# Side-chain recognition between a minibinder and a lysozyme inhibitor

The target is the membrane-bound lysozyme inhibitor of c-type lysozyme from Roseobacteraceae.

Target sequence: MKHSLLSLALTGASFCAFPVMANEITGAVLLTMISGQSYDCVQGQIPLEWHVSEISPDATTVGYTAVVRGKTVAAEYEITSNGRLSSDGYGAERIVEQNPDGSLTVTRADGKAMVCISR

Starting minibinder sequence: SEKEALIRALERIYEELKRTPPGSPEARKLRQQLRRIIIELMLFEDLTEAERRLIEYIRRRIQ

Co-folded model of the target and the binder:
């Protein structure tokens, strides 16, 4: 009888189309986003810097530098046919998702994840 | 454990690198494998002093 009941129905009908979730980023979108960028990341309790280099001219690899506990290691990801970063033999493909707050979550095949904020 | 398996792999691959001609494609591949293992190991919260020293020694040798 009251108009407030109609308002509840309209509210329910208006807001169900698309859940807000972290979305995986792959391919050219991923590489454009991360190439040449630096991040402050945390995996578990361990902070690390993640410095992403340019992709290779043939778009098959991308270099990076990790700084952990003040120690620097430079390595490369392979870029898979699915447009993902891969470290063959150690964690396989990385799933990169952008979180609602703009940070990135980079998840290994074993479920370990680092959360990264652009510097 | 995963950490201990990675330490064994690090030691094994480093020994192979020492027996591999410097500058060869094989040596470059082995160094890349070692670098990937080192990054994974550096992210363990429970590294012992001996493990940290081993990782650092190899990291410096393969830069």
């Amino acid at each position: 009888m009251k108009h407030s009941l109609l308002s509840l129905a309209l509210t329910g009908a208006s807001f169900c189309a698309f859940p807000v979730m972290a979305n995986e980023i792959t391919g050219a979108v991923l590489l454009t986003m991360i190439s040449g960028q630096s991040y402050d990341c945390v995996q578990g309790q361990i902070p690390l810097e993640w410095h992403v280099s340019e992709i290779s001219p043939d778009a098959t690899t991308v270099g990076y530098t990790a700084v952990v506990r003040g120690k620097t290691v430079a390595a490369e990801y392979e870029i898979t046919s699915n447009g993902r970063l891969s470290s063959d033999g150690y964690g396989a493909e990385r799933i990169v998702e952008q979180n609602p707050d703009g940070s990135l979550t980079v998840t290994r095949a074993d479920g370990k994840a680092m959360v990264c904020i652009s510097r | 454990s995963e950490k201990e398996a990675l330490i064994r792999a690090l030691e094994r691959i480093y020994e192979e690198l020492k027996r591999t001609p410097p500058g060869s494609p094989e040596a470059r591949k082995l160094r890349q494998q070692l670098r990937r293992i080192i990054i994974e190991l550096m992210l363990f919260e429970d590294l012992t002093e001996a493990e940290r020293r081993l990782i650092e020694y190899i990291r410096r040798r393969i830069q």

All structures and binding outcomes described here are computational predictions, and none has been measured.

## 1. Q32Y and E40G

Substituting Q32Y and E40G in the binder's second helix is predicted to be very harmful. In the starting design, Q32 only grazes target A75 and E76, while E40 forms salt bridges with target R94 and R108. The variant cannot be placed reliably on the target. Lost charge pairing and a helix loosened by glycine may contribute, but the tyrosine's effect cannot be separated from theirs. The starting design remains the parent sequence.

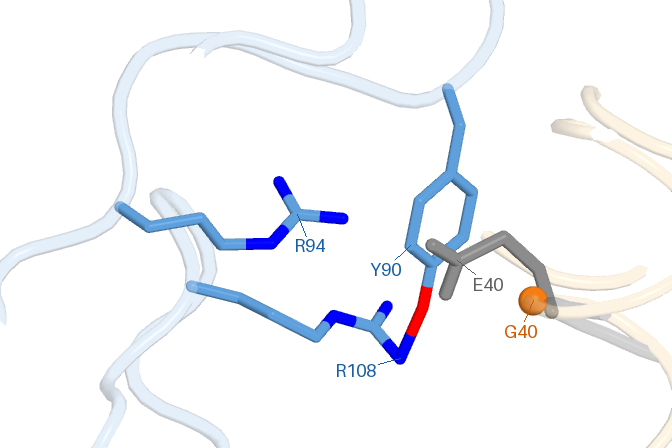
E40G is shown near target Y90, R94 and R108, with the old side chain gray, the new residue orange and target residues blue. The close-ups each come from a single predicted structure, whose polar contacts are dashed; the description keeps to bonds found in a majority of the models.

## 2. E40F

With E40F alone, predicted affinity falls. The salt bridges give way to a ring lying against target Y90, G91 and R108, and binder R36 gains contact with target D88. An aromatic side chain fits here, but in this sequence its packing apparently does not repay the lost charge pairing.

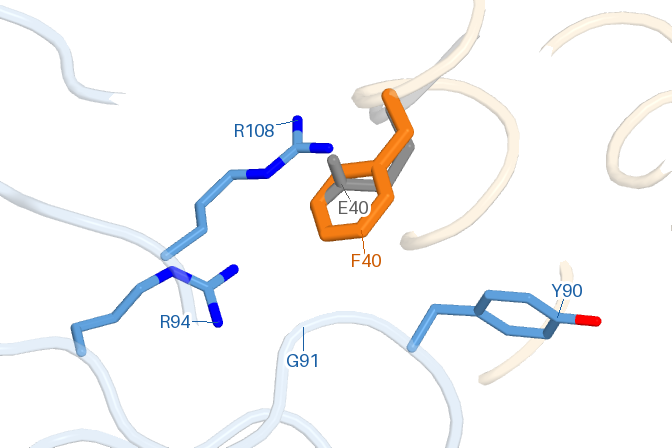
E40F is shown with target Y90, G91, R94 and R108.

## 3. E40S and F44D

The design carrying E40S and F44D ranks far worse than the parent sequence. Its binding geometry is too uncertain to assign new contacts. Serine is short and neutral, so it cannot reproduce the glutamate's salt bridges. Binder F44, in the loop after helix 2, makes a backbone hydrogen bond to target R69, which aspartate could in principle keep.

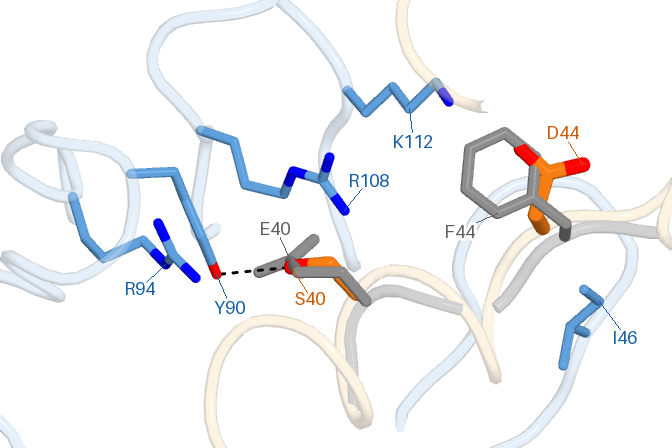
E40S and F44D appear among target I46, Y90, R94, R108 and K112.

## 4. E40M and M42G

Combining E40M with M42G is expected to give a much weaker binder. No dependable bound arrangement emerges. Methionine removes the charge at position 40, while glycine removes a helix 2 side chain that rests on target V68 and V73. Either loss, or both, could be responsible.

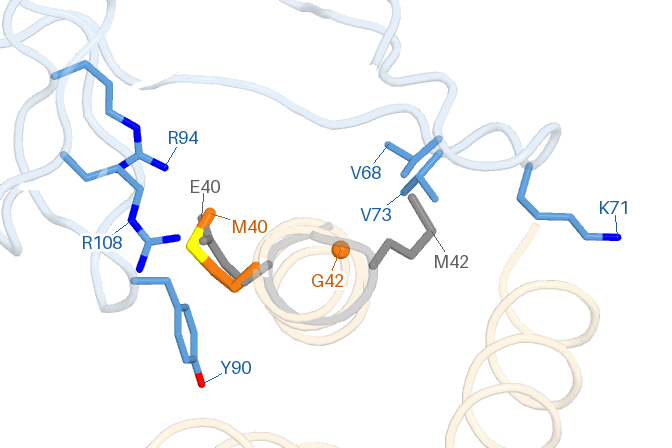
E40M and M42G are overlaid on the parent's pose, beside target V68, V73, R94 and R108.

## 5. R35V and I37F

Together, R35V and I37F make the design less likely to bind, by the model. Both lie in helix 2. Valine keeps the arginine's contact with target V73 and adds A74 and A75, while phenylalanine keeps the isoleucine's contact with target Y90 and adds G89. These broader contacts do not explain the decline.

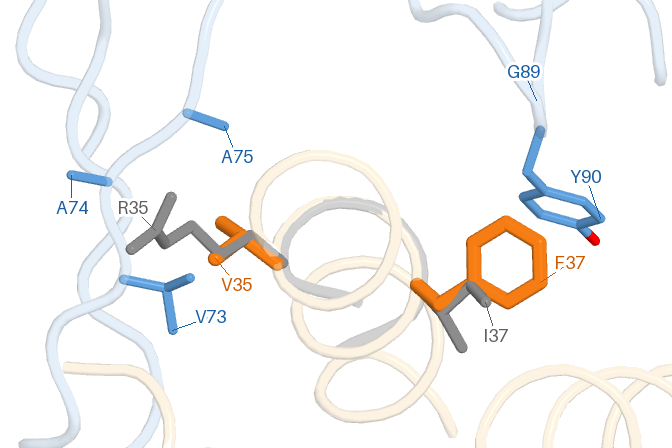
R35V and I37F are drawn with target V73, A74, A75, G89 and Y90.

## 6. L6H

L6H, in helix 1, is predicted to be harmful. Leucine lies against target Y90, and histidine retains that contact while adding a hydrogen bond. However, the salt bridges from binder E2 to target R108 and from binder R36 to target E78 disappear, as does the packing of binder E56 against target K71. The polar ring may shift how the binder sits.

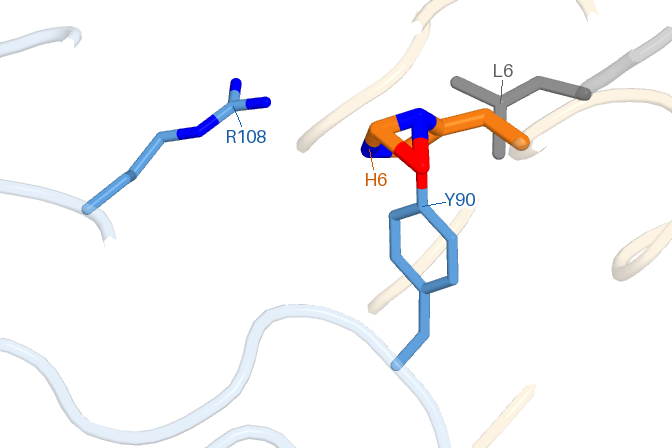
L6H is shown beside target Y90 and R108.

## 7. I13A

The substitution I13A is predicted to be harmless, with about the same rank as the parent sequence. This helix 1 isoleucine only brushes target Y90, and alanine makes no lasting target contact, so little seems to be lost. The starting design is still the parent sequence.

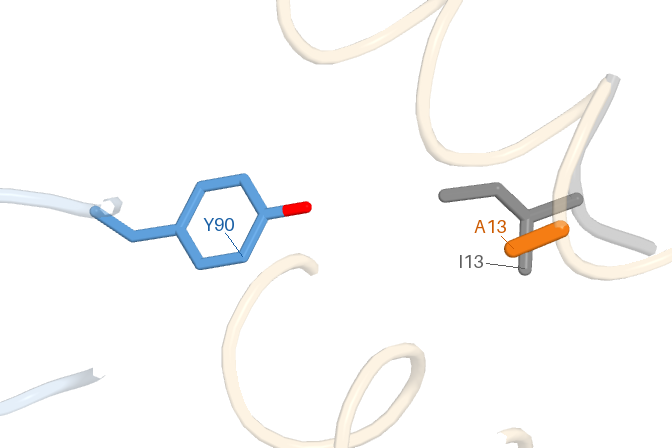
I13A is shown near target Y90.

## 8. M42E and R59E

Predicted affinity falls when M42E is paired with R59E. Binder E42 forms salt bridges with target R69 and K71. In helix 3, E59 turns a like-charge approach to target K71 into another salt bridge. Yet both positions lose contact with target V73, binder I39 leaves target Y64, and binder F44 loses its backbone bond to target R69. The new charge pairs apparently cannot make up for the disturbed fit.

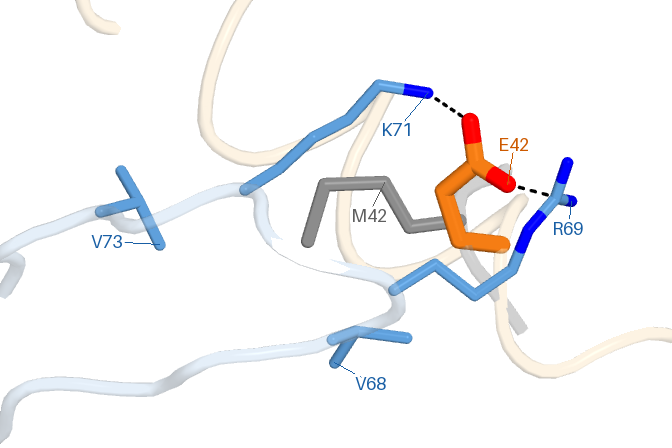
M42E appears with target V68, R69, K71 and V73.

## 9. R36V

With R36V, predicted affinity rises sharply. This helix 2 position gives up a salt bridge to target E78 and instead nestles against target S87 and Y90. Binder Q32 also gains packing against target E76, and binder E40 against target R108. A compact nonpolar group probably lets the helix sit more snugly than a long, charged one does. R36V enters the parent sequence.

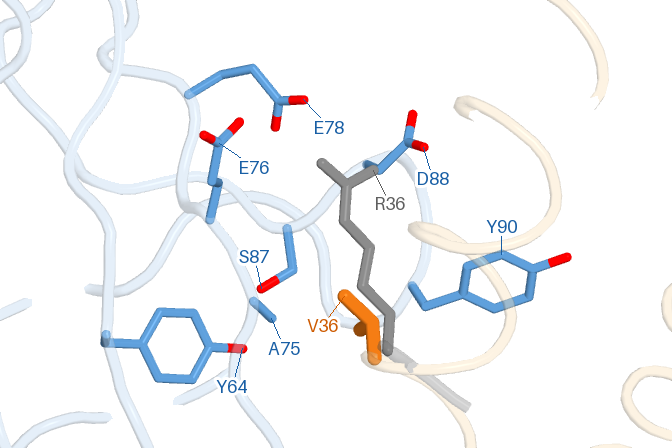
R36V is drawn with target residues including E76, E78, S87 and Y90.

## 10. I37Q and E56A

The pair I37Q and E56A ranks far worse than the new parent sequence. Glutamine scarcely reaches target Y90, where isoleucine packs, and binder I13 loses contact with that ring too. In helix 3, alanine gives up the glutamate's packing and salt bridge with target K71, and binder R59 leaves target V73. Two separate patches lose contacts at once, so their shares of the decline are unknown.

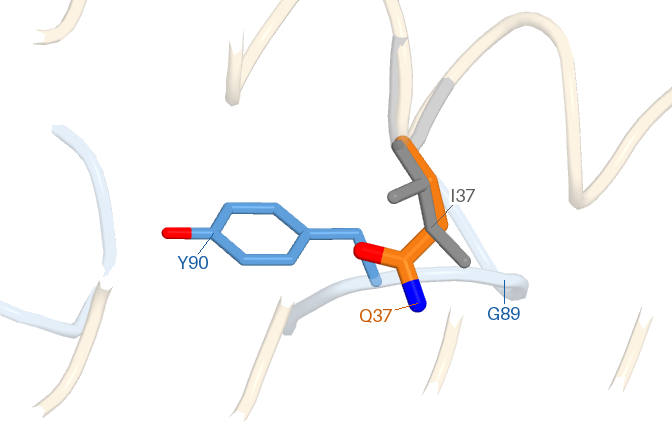
I37Q is shown beside target G89 and Y90.

## 11. E40F with V36 present

Made in the parent sequence carrying V36, E40F is predicted to be very harmful. Here the glutamate both pairs with target R94 and R108 and packs against R108, and the variant has no trustworthy placement. The penalty is larger than in design 2, perhaps because a better-seated glutamate is being removed.

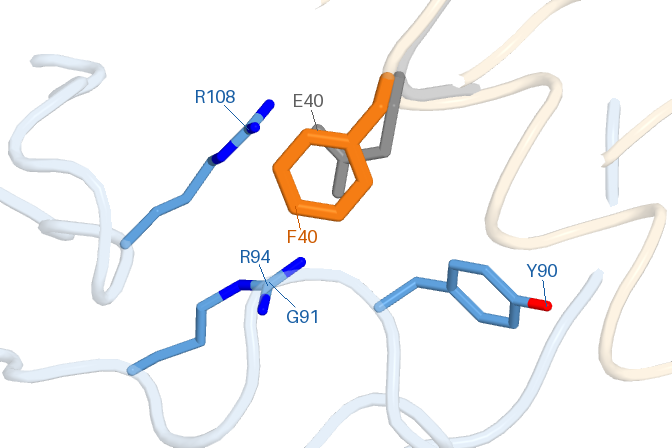
E40F is superimposed on the parent's pose, near target Y90, G91, R94 and R108.

## 12. E56Q

E56Q is expected to make a weaker binder. Glutamine is about the size of glutamate but uncharged, and it keeps neither the salt bridge nor the packing with target K71. Binder M42 also loses target V73, and binder R59 loses its hydrogen bond to the backbone of target T72. The negative charge seems to help hold helix 3 in place, and E56 is retained.

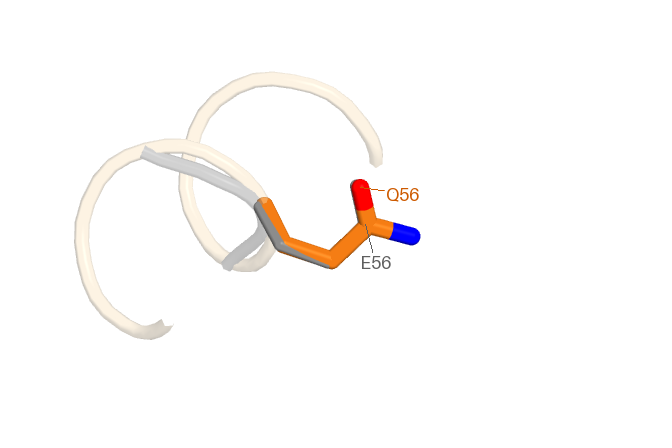
E56Q is shown with the old binder overlaid on the new pose and no target residue near enough to draw.

## 13. Q32N

Q32N is predicted to be helpful. Asparagine, one methylene shorter, keeps the glutamine's packing against target E76 and its hydrogen bond to that residue's backbone, but no longer touches target A75. Binder M42 meanwhile shifts from target V73 to K71. The shorter amide may make the same bond with less flexibility to lose. Q32N joins R36V in the parent sequence.

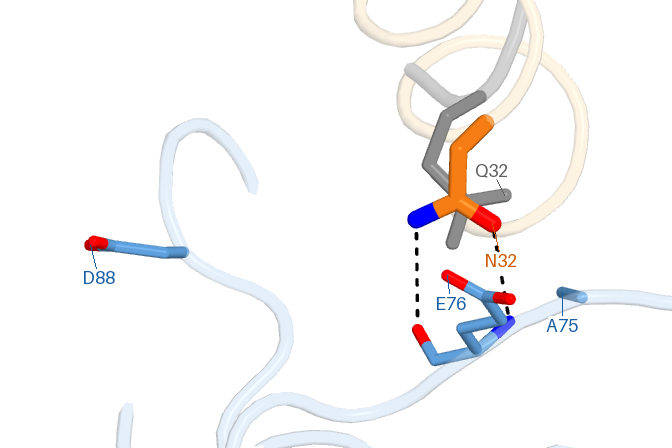
Q32N appears with target A75, E76 and D88.

## 14. I39R

With I39R, the design is much less likely to bind, by the model. This helix 2 isoleucine covers target Y64, A66 and V73. Arginine keeps the first two contacts but brings positive charge near target R94. Binder A9 and I37 also lose target Y90, and binder V36 loses target S87. Repulsion and the cost of placing charge on a nonpolar patch are likely causes.

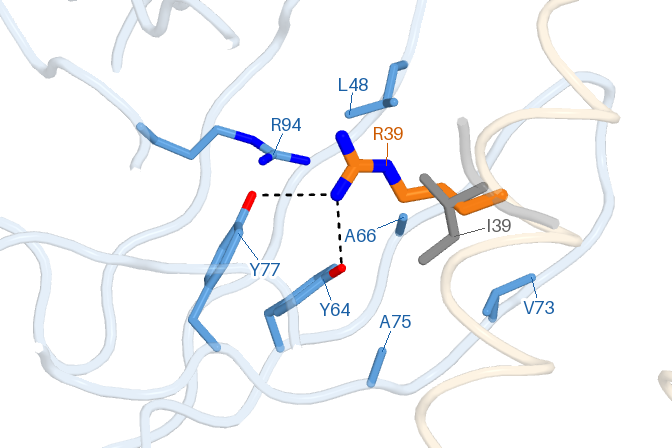
I39R is drawn with target residues including Y64, A66, V73 and R94.

## 15. F44D

F44D alone leaves predicted affinity about unchanged. The backbone hydrogen bond to target R69 survives, and packing against target K112 becomes a salt bridge, apparently an even trade. This points to E40S as the main liability in design 3, although the parent sequences differ. F44D is not carried forward.

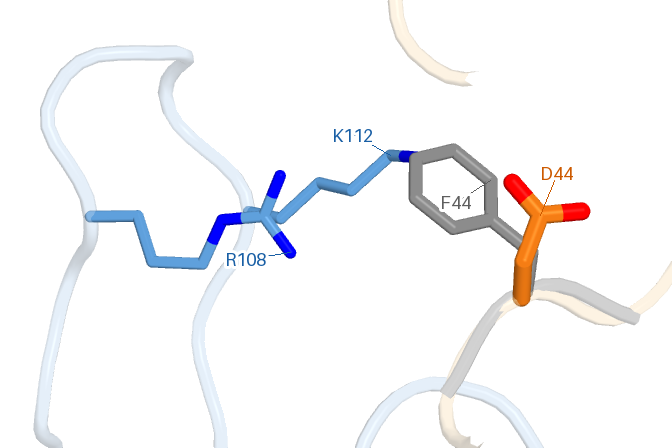
F44D is shown near target R108 and K112.

## 16. E40F and R59L

Introduced together, E40F and R59L rank better than the parent sequence, and both are kept. As in design 2, F40 exchanges salt bridges for packing against target Y90, G91 and R108. L59 preserves the arginine's contact with target V73 while removing a positive charge beside target K71.

Relief of that repulsion may help, given that E40F alone ranks worse in both earlier backgrounds. However, R59L is never tested alone and N32 is now present, so the gain cannot be assigned to either substitution.

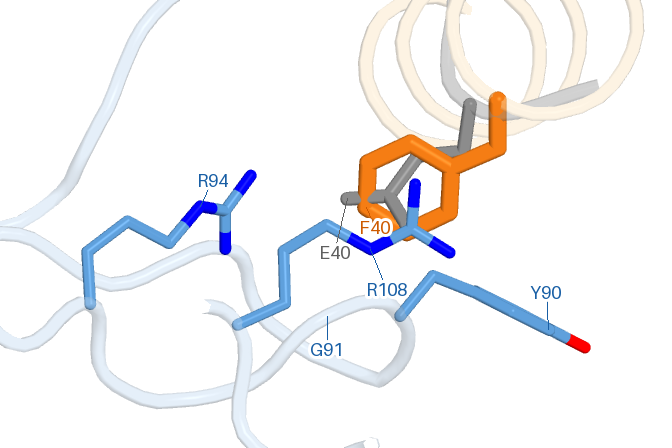
E40F appears among target Y90, G91, R94 and R108.

## What the target wants from a binder

Design 16 is the best overall. It carries Q32N, R36V, E40F and R59L, ranks far better than the start, and has a confidently predicted interface.

Final sequence: SEKEALIRALERIYEELKRTPPGSPEARKLRNQLRVIIIFLMLFEDLTEAERRLIEYILRRIQ

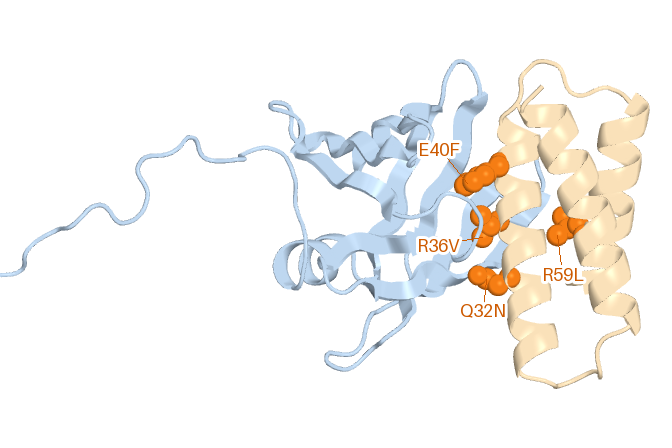
The final complex shows the target in pale blue and the binder in pale orange, with side chains that differ from the start as orange spheres.

The predictions favor a largely nonpolar interface carried by binder helix 2. Compact V36, the clearest single gain, gathers around target Y90 with binder I37 and the helix 1 residues L6, A9 and I13. Binder I39, M42 and L43 cover the strand surface that includes target I46, L48, Y64, A66, V68 and V73.

Around this core, the predictions favor a short amide at binder position 32 for the backbone of target E76, and a carboxylate at position 56 for target K71. Position 44 bonds through its backbone and accepts phenylalanine or aspartate. Position 40 depends on context: glutamate is preferred in every comparison except the one where phenylalanine accompanies N32 and L59.

The predictions disfavor arginine at binder positions 36 and 39, histidine at 6, and loss of charge at 56. They also caution against adding salt bridges or hydrogen bonds at the expense of existing packing.